# Mutating a nanobody against a toprim domain-containing protein

The target was a toprim domain-containing protein from Pseudomonadota.

Target sequence: MSGVTQAEPGRILIAEGFATGVSLHEWFKQPCIVAFNAGNLEPVAKRIRALYPNHELIICGDNDESGAGQKAARAAALAVGGRYLLPPIVRTDFNDTINAWHDAANTEVAV

Starting nanobody, numbered sequentially like the target: EVQLVESGGGLVEAGGSLRLSCVASGLTFSLYVMAWFRQVPGQEREFVSHINWSGGSTYYADSVKGRFTISRDNAKNAMYLQMNELKPDDTAVYYCAANKFEFSDTGYPRDYRFWGQGTQVTVSS

Predicted structure:
Amino acid sequence: MSGVTQAEPGRILIAEGFATGVSLHEWFKQPCIVAFNAGNLEPVAKRIRALYPNHELIICGDNDESGAGQKAARAAALAVGGRYLLPPIVRTDFNDTINAWHDAANTEVAV
Amino acid sequence: EVQLVESGGGLVEAGGSLRLSCVASGLTFSLYVMAWFRQVPGQEREFVSHINWSGGSTYYADSVKGRFTISRDNAKNAMYLQMNELKPDDTAVYYCAANKFEFSDTGYPRDYRFWGQGTQVTVSS
Repeated sequence: MSGVTQAEPGRILIAEGFATGVSLHEWFKQPCIVAFNAGNLEPVAKRIRALYPNHELIICGDNDESGAGQKAARAAALAVGGRYLLPPIVRTDFNDTINAWHDAANTEVAV
Repeated sequence: EVQLVESGGGLVEAGGSLRLSCVASGLTFSLYVMAWFRQVPGQEREFVSHINWSGGSTYYADSVKGRFTISRDNAKNAMYLQMNELKPDDTAVYYCAANKFEFSDTGYPRDYRFWGQGTQVTVSS
């Protein structure tokens, strides 16, 4: 009942696209759920929050010219008391961002 | 192998200045957001300052705003912390940290993947 040693809360990432989810999982070494579209980010985040009330939730939308993924990620994060990832360059093509993340990971394992 | 190496720490009188450097190797530096944290023995690491990939966005803990300035030189793979008007409360080991993602908020050590070994800053009264 009392005196429990505290532990860092678990962390779950929620990504819009599959490729984004793979990259985040490889980088963070943390569980990553893929919502498959921007409209699913908030419903998925709410389900995850209901299952894991004390986990840190980090939402990452795809970065495209419309901004729809980024808006959806921000809205989902606010709805569940989570955080969201900012794009590396405002309004940068997300495919370029994903490729940069993969290139950096490969560079990190080289001698 | 990724390495972050801090330098520039030392002993300084209150009101003085120091400039810390963090030199990175083993990574493509321009793809990383960088931060300074500090730690007093027996306490958790405390956020000091954060700088995005290009240097276009910077953030500071309230306790250092107006006195400390973070900067980076991507051509030299280096980040800096200019510390002015130093106070005894600034005494700590200062750590350089790196991550490739920028979060909607900052200040959490678990957001950073790579860390330096630290440099001691001691401010005498």

All structures and outcomes here were predicted by computer, not measured in a laboratory.

## Tyr108→Leu

The starting nanobody served as the working design, the reference for each mutant. Its Tyr108, in the CDR3 loop, lay against target Arg83. Should leucine be adopted, the prediction ran, the target would be held more weakly. Leu108 still touched Arg83, suggesting that a flat ring suited the arginine better than a branched aliphatic group. Tyrosine was kept.

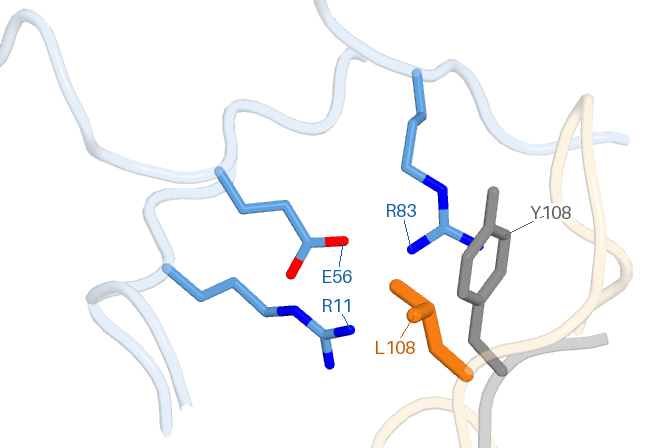
Tyr108→Leu, with the old side chain gray, the new one orange, and target Arg11, Glu56 and Arg83 blue. Throughout, dashed lines are the polar contacts of just the one model drawn; a bond that most other predictions lack is treated as absent in the text.

## Arg113→Lys

Arg113 in CDR3 rested on target Trp27 and formed a salt bridge with target Glu108. Lysine was modeled here and appeared to leave binding essentially unaffected. It kept the Trp27 contact without the bridge, which therefore probably contributed little. The mutation was not carried forward.

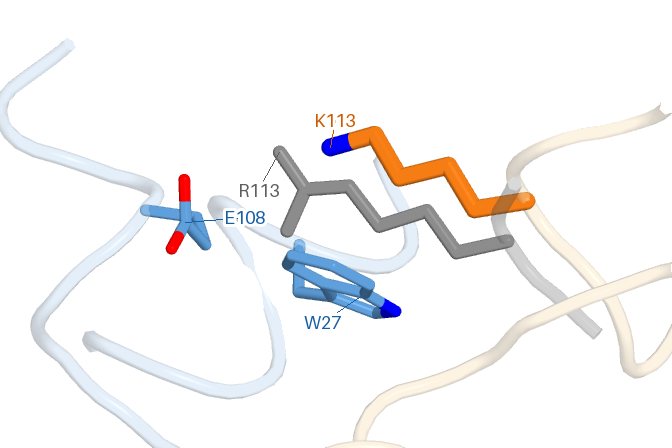
Arg113→Lys beside target Trp27 and Glu108.

## Tyr108→Asp

Aspartate next replaced binder Tyr108, the ring against target Arg83. When introduced, it greatly impaired predicted binding and was discarded. The mutant could not be placed reliably on the target. An acid might have paired with arginine, but charge apparently could not substitute for the ring's broad surface.

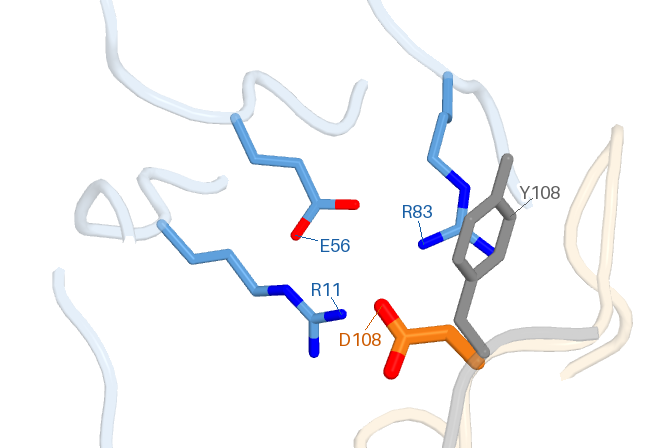
Tyr108→Asp with target Arg11, Glu56 and Arg83.

## Arg110→Ser

Arg110 in CDR3 formed salt bridges with target Glu8 and Glu56 and a hydrogen bond to the target's Pro9 backbone. It also lay against target Arg11, to which its own backbone bonded. Were serine adopted, the target was expected to be held far more weakly, so arginine stayed. No dependable binding arrangement emerged, plausibly because short, neutral serine could supply neither the reach nor the charge.

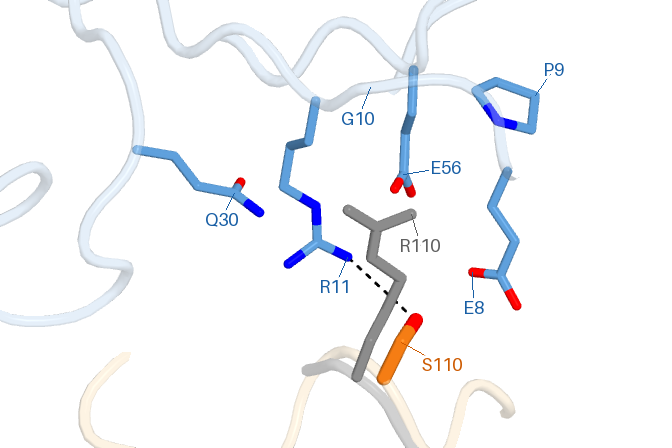
Arg110→Ser among target Glu8, Pro9, Arg11 and Glu56.

## Lys100→Phe

Lys100 in CDR3 touched target Trp27 and Trp101. The modeled phenylalanine appeared to impair binding and was rejected. It touched both tryptophans, but neighboring binder Asn99 lost its hydrogen bond to Trp27. The rigid ring may have disturbed a local fit that flexible lysine allowed.

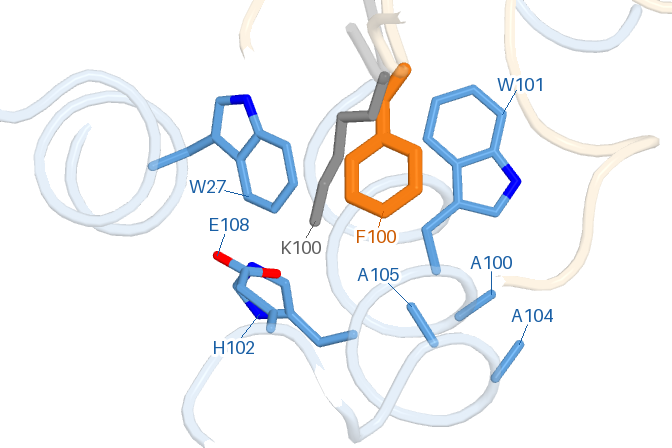
Lys100→Phe near target Trp27, Trp101 and Ala104.

## Phe101→Tyr

Phe101 in CDR3 sat among the target's hydrophobic Leu24, Trp27, Phe28, Leu85 and Trp101. When introduced, tyrosine improved predicted binding, and this mutant became the working design. Its ring kept all those partners except Trp101. The added hydroxyl made no identified hydrogen bond, so the contacts did not explain the gain.

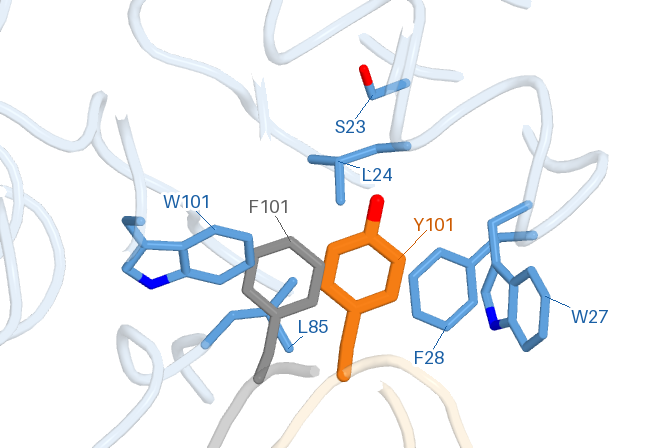
Phe101→Tyr among target Leu24, Trp27, Phe28, Leu85 and Trp101.

## Glu102→Leu

Glu102 in CDR3 lay against target Leu86, their backbones joined by a hydrogen bond. Were leucine adopted, the predicted hold on the target would be far weaker, so glutamate remained. Both contacts survived, but the nanobody shifted and its Asp105 lost a backbone hydrogen bond to target Arg83. The side chain may have influenced how the whole loop sat.

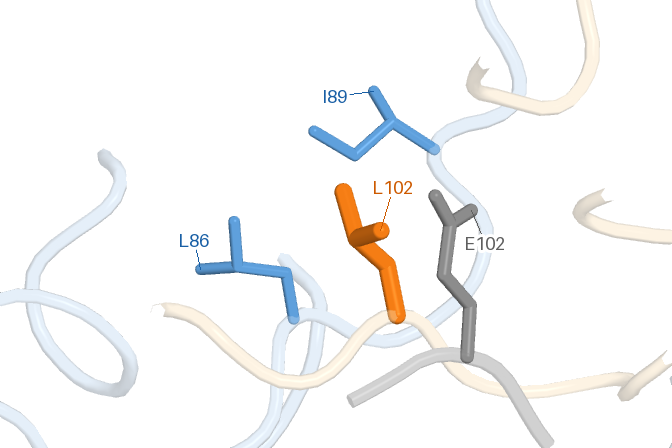
Glu102→Leu with target Leu86 and Ile89.

## Ser104→Leu

Ser104 in CDR3 touched Tyr84, in a target strand, and hydrogen-bonded to that residue's backbone through both its own backbone and its hydroxyl. As modeled, leucine appeared to impair binding severely and was dropped. It kept the bond between backbones and reached target Arg74, but the nanobody moved, separating its Trp53 from target Pro87. Extra nonpolar contact apparently could not repay the lost side-chain hydrogen bond.

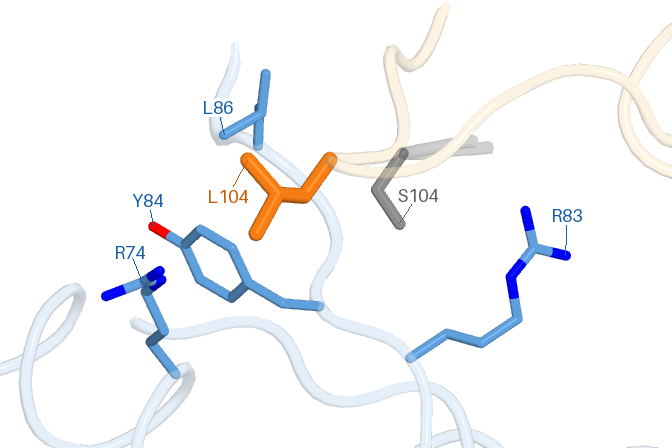
Ser104→Leu near target Arg74, Arg83, Tyr84 and Leu86.

## Glu102→Phe

Phenylalanine replaced binder Glu102, the partner of target Leu86. Once introduced, it sharply impaired predicted binding and was not kept. The backbone bond persisted, but packing against Leu86 disappeared and the nanobody shifted. Although Leu86 is nonpolar, a larger hydrophobic neighbor seemed to offer it no useful fit.

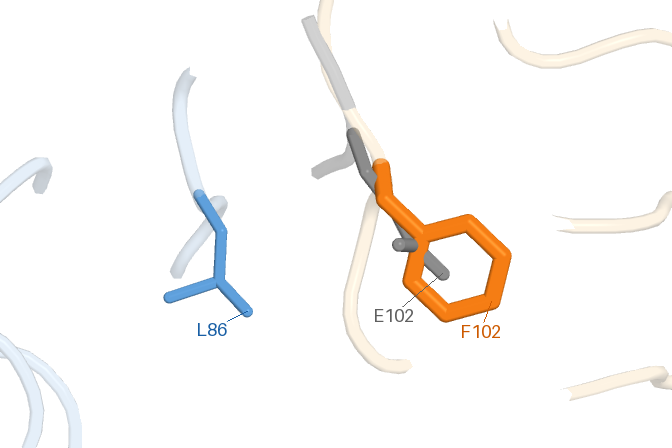
Glu102→Phe beside target Leu86, with the earlier binder superimposed on the new pose.

## Arg110→Phe

In the working design, Arg110 touched target Glu8 and Arg11, bonded to the Pro9 backbone and paired with Glu56. Were phenylalanine adopted, the target was predicted to be held more weakly, so arginine was retained. The ring only grazed Glu8 and Arg11. Together with the serine mutant, this suggested a need for arginine's charge and hydrogen-bond donors as well as its size.

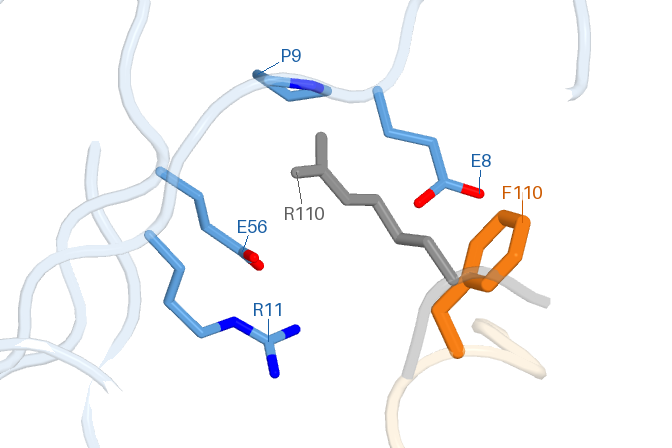
Arg110→Phe with target Glu8, Pro9, Arg11 and Glu56.

## Asn99→Tyr

Asn99 in CDR3 made a hydrogen bond to Trp27, on a target helix. Tyrosine was modeled in its place and appeared to impair binding greatly, so it was rejected. The mutant found no convincing position on the target, perhaps because the large ring could not fit where the small amide had bonded.

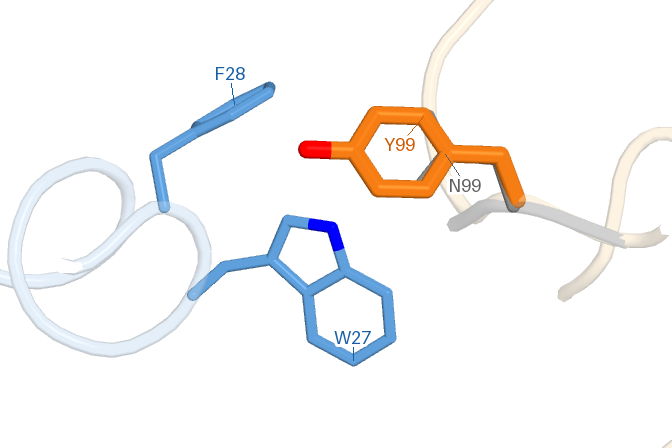
Asn99→Tyr near target Trp27 and Phe28, with the mutant superimposed on the earlier pose.

## Asn99→Ile

Isoleucine then replaced the same binder asparagine beside target Trp27. When introduced, it impaired predicted binding, and asparagine stayed. Ile99 touched Trp27 without a hydrogen bond, and the nanobody shifted. Both mutations at this position pointed to a preference for a compact polar group.

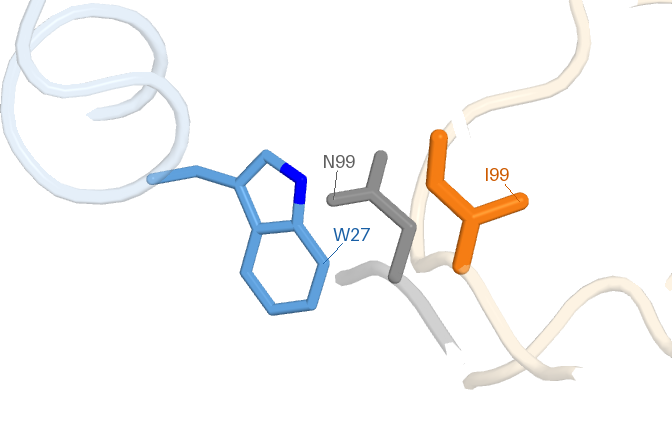
Asn99→Ile beside target Trp27.

## Ser104→Thr

Binder Ser104 bonded to the backbone of target Tyr84, and threonine offered the same hydroxyl with an added methyl group. Were it adopted, the computed hold would be far weaker, so it was set aside. Thr104 touched target Tyr84 and Leu86, but the hydrogen bonds to Tyr84 vanished and the nanobody moved. Branching so close to the backbone probably spoiled the bonding geometry.

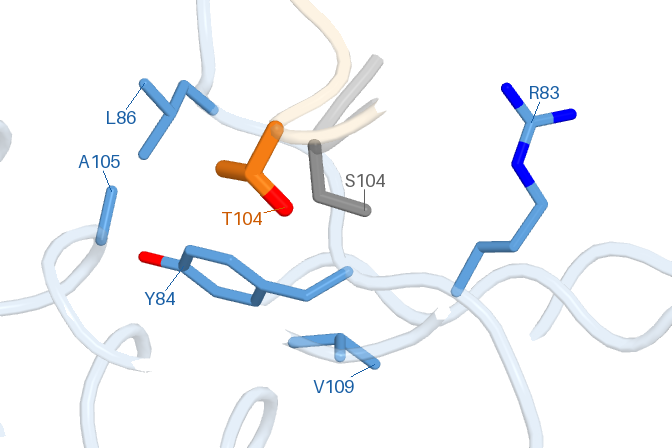
Ser104→Thr near target Arg83, Tyr84 and Leu86.

## Ser104→Asn

Asparagine put an amide in place of the binder's Ser104 hydroxyl, which bonded to target Tyr84. This modeled mutation appeared to enhance binding and joined Tyr101 in the working design. Asn104 preserved the packing and both the backbone and side-chain hydrogen bonds to Tyr84, although binder Asp105 lost its backbone bond to target Arg83. The preserved bonds plausibly set asparagine apart from leucine and threonine, but did not explain its advantage over serine.

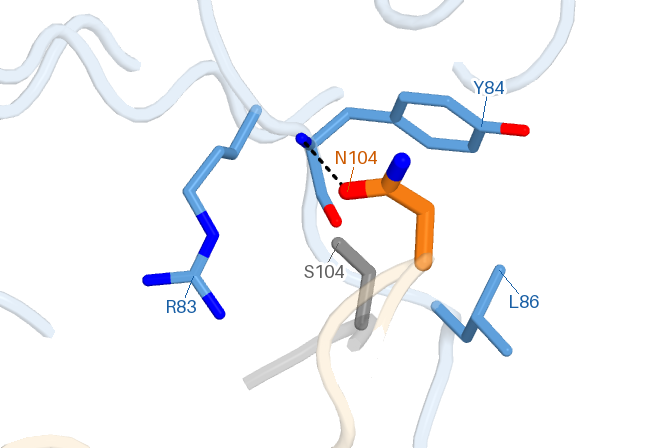
Ser104→Asn with target Arg83, Tyr84 and Leu86.

## Glu102→Leu alongside Asn104

Binder Glu102 still paired with target Leu86. When introduced into the updated working design, leucine again greatly impaired predicted binding and was rejected. The Leu86 contacts remained while the nanobody shifted, so the local interactions left the penalty unexplained.

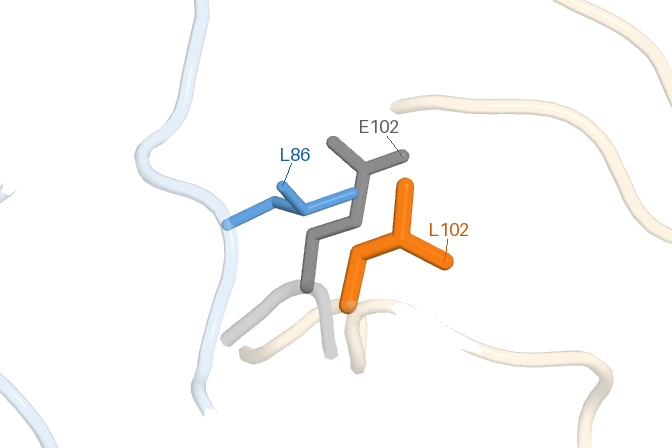
Glu102→Leu beside target Leu86.

## Leu27→Ile

The binder's Leu27, in CDR1, had no consistent contact with the target. Were isoleucine adopted, the target was expected to be held about equally tightly. Ile27 made no lasting contact either, which probably accounted for the indifference. Leucine was kept.

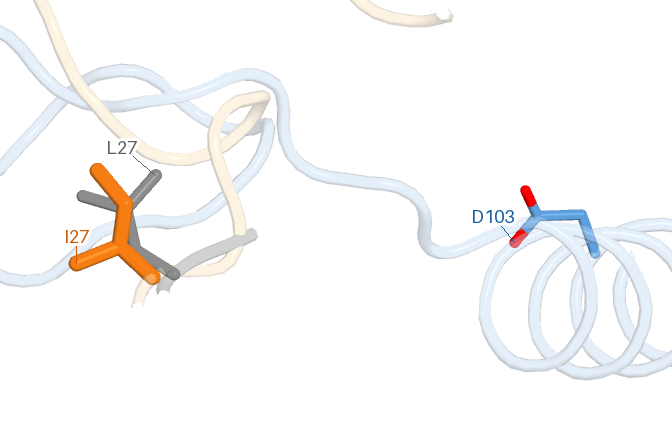
Binder Leu27→Ile with target Asp103.

## Phe103→Met

Phe103 in CDR3 nestled against target Phe28, Ile58, Arg83 and Leu85. Methionine, as modeled, appeared to impair binding severely and was discarded. No trustworthy arrangement of the complex resulted. Methionine is also hydrophobic, but its slim, flexible chain presumably could not fill this site as the ring had.

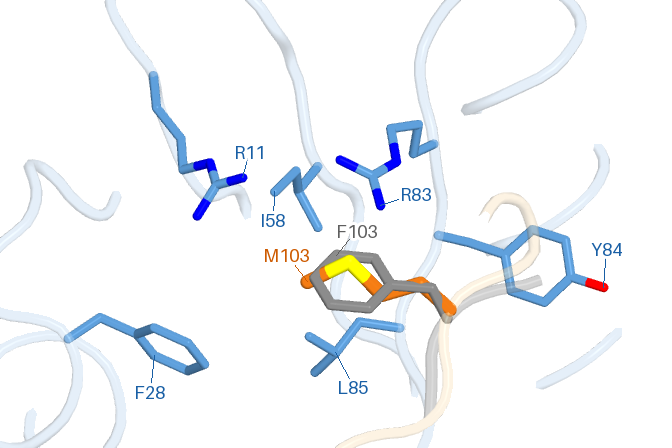
Phe103→Met among target Phe28, Ile58, Arg83 and Leu85.

## Phe114→Trp

Phe114 in CDR3 leaned on target Trp27. When introduced, tryptophan had no clear effect on predicted binding and was not carried forward. The larger ring merely brushed Trp27, suggesting that this contact was peripheral.

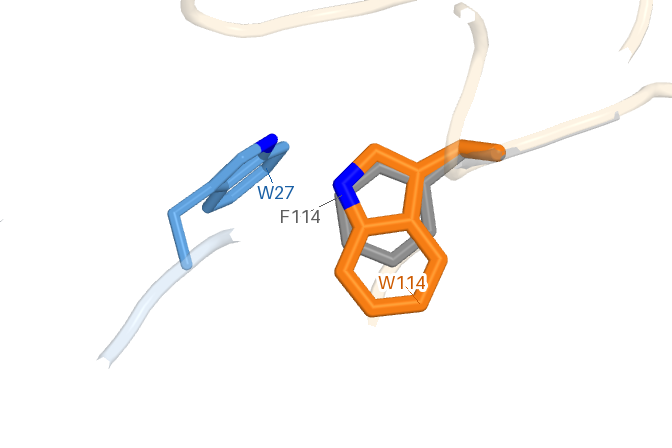
Phe114→Trp beside target Trp27, with the earlier binder superimposed on the new pose.

## Glu102→Phe alongside Asn104

Phenylalanine again replaced binder Glu102 against target Leu86, now with Asn104 present. Were it adopted, the predicted hold would be far weaker, so glutamate stayed. The mutant could not be positioned with confidence. Both hydrophobic replacements had thus fared poorly in both backgrounds, although glutamate showed no salt bridge to explain the preference.

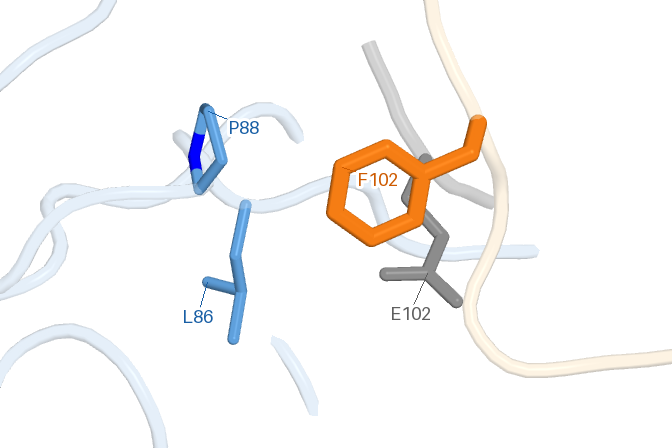
Glu102→Phe near target Leu86 and Pro88.

## The design carrying Phe101→Tyr and Ser104→Asn

The best design combined these two mutations. It was predicted to bind far better than the starting nanobody, with moderate confidence in its modeled interface.

Final sequence: EVQLVESGGGLVEAGGSLRLSCVASGLTFSLYVMAWFRQVPGQEREFVSHINWSGGSTYYADSVKGRFTISRDNAKNAMYLQMNELKPDDTAVYYCAANKYEFNDTGYPRDYRFWGQGTQVTVSS

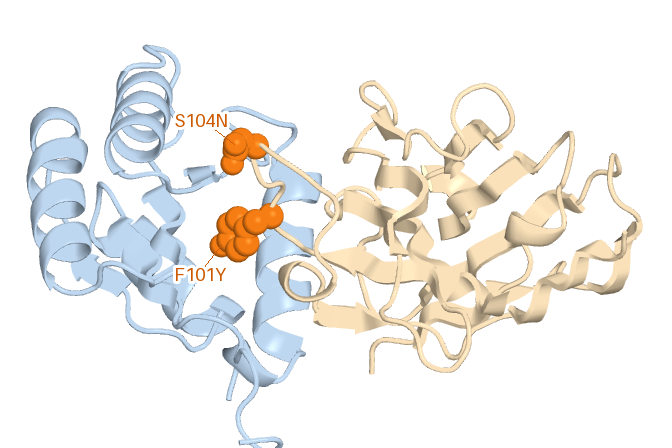
The final complex, with the target pale blue, the binder pale orange, and the side chains from Phe101→Tyr and Ser104→Asn as orange spheres.

## What the target wanted from a binder

The predictions favored an interface carried by CDR3. Aromatic rings at binder positions 101 and 103 covered the hydrophobic surface around target Phe28 and Leu85, with tyrosine preferred at 101 and phenylalanine at 103. Alternating with them, binder Glu102 and Asn104 made backbone hydrogen bonds to target Leu86 and Tyr84. Position 104 did best with a small polar side chain that also bonded to the Tyr84 backbone.

Around this core, the predictions favored binder Asn99 and Lys100 beside target Trp27, binder Tyr108 against target Arg83, and binder Arg110 reaching target Glu8 and Glu56. The binder's Asp105 and Asp111 formed salt bridges with target arginines, but their importance went untested.

The changes to avoid, by these predictions, were hydrophobic or aromatic replacements at 99, 100, 102, 104 and 110, threonine at 104, and loss of the ring at 103 or 108. Conservative mutations at binder positions 27, 113 and 114 made little computed difference.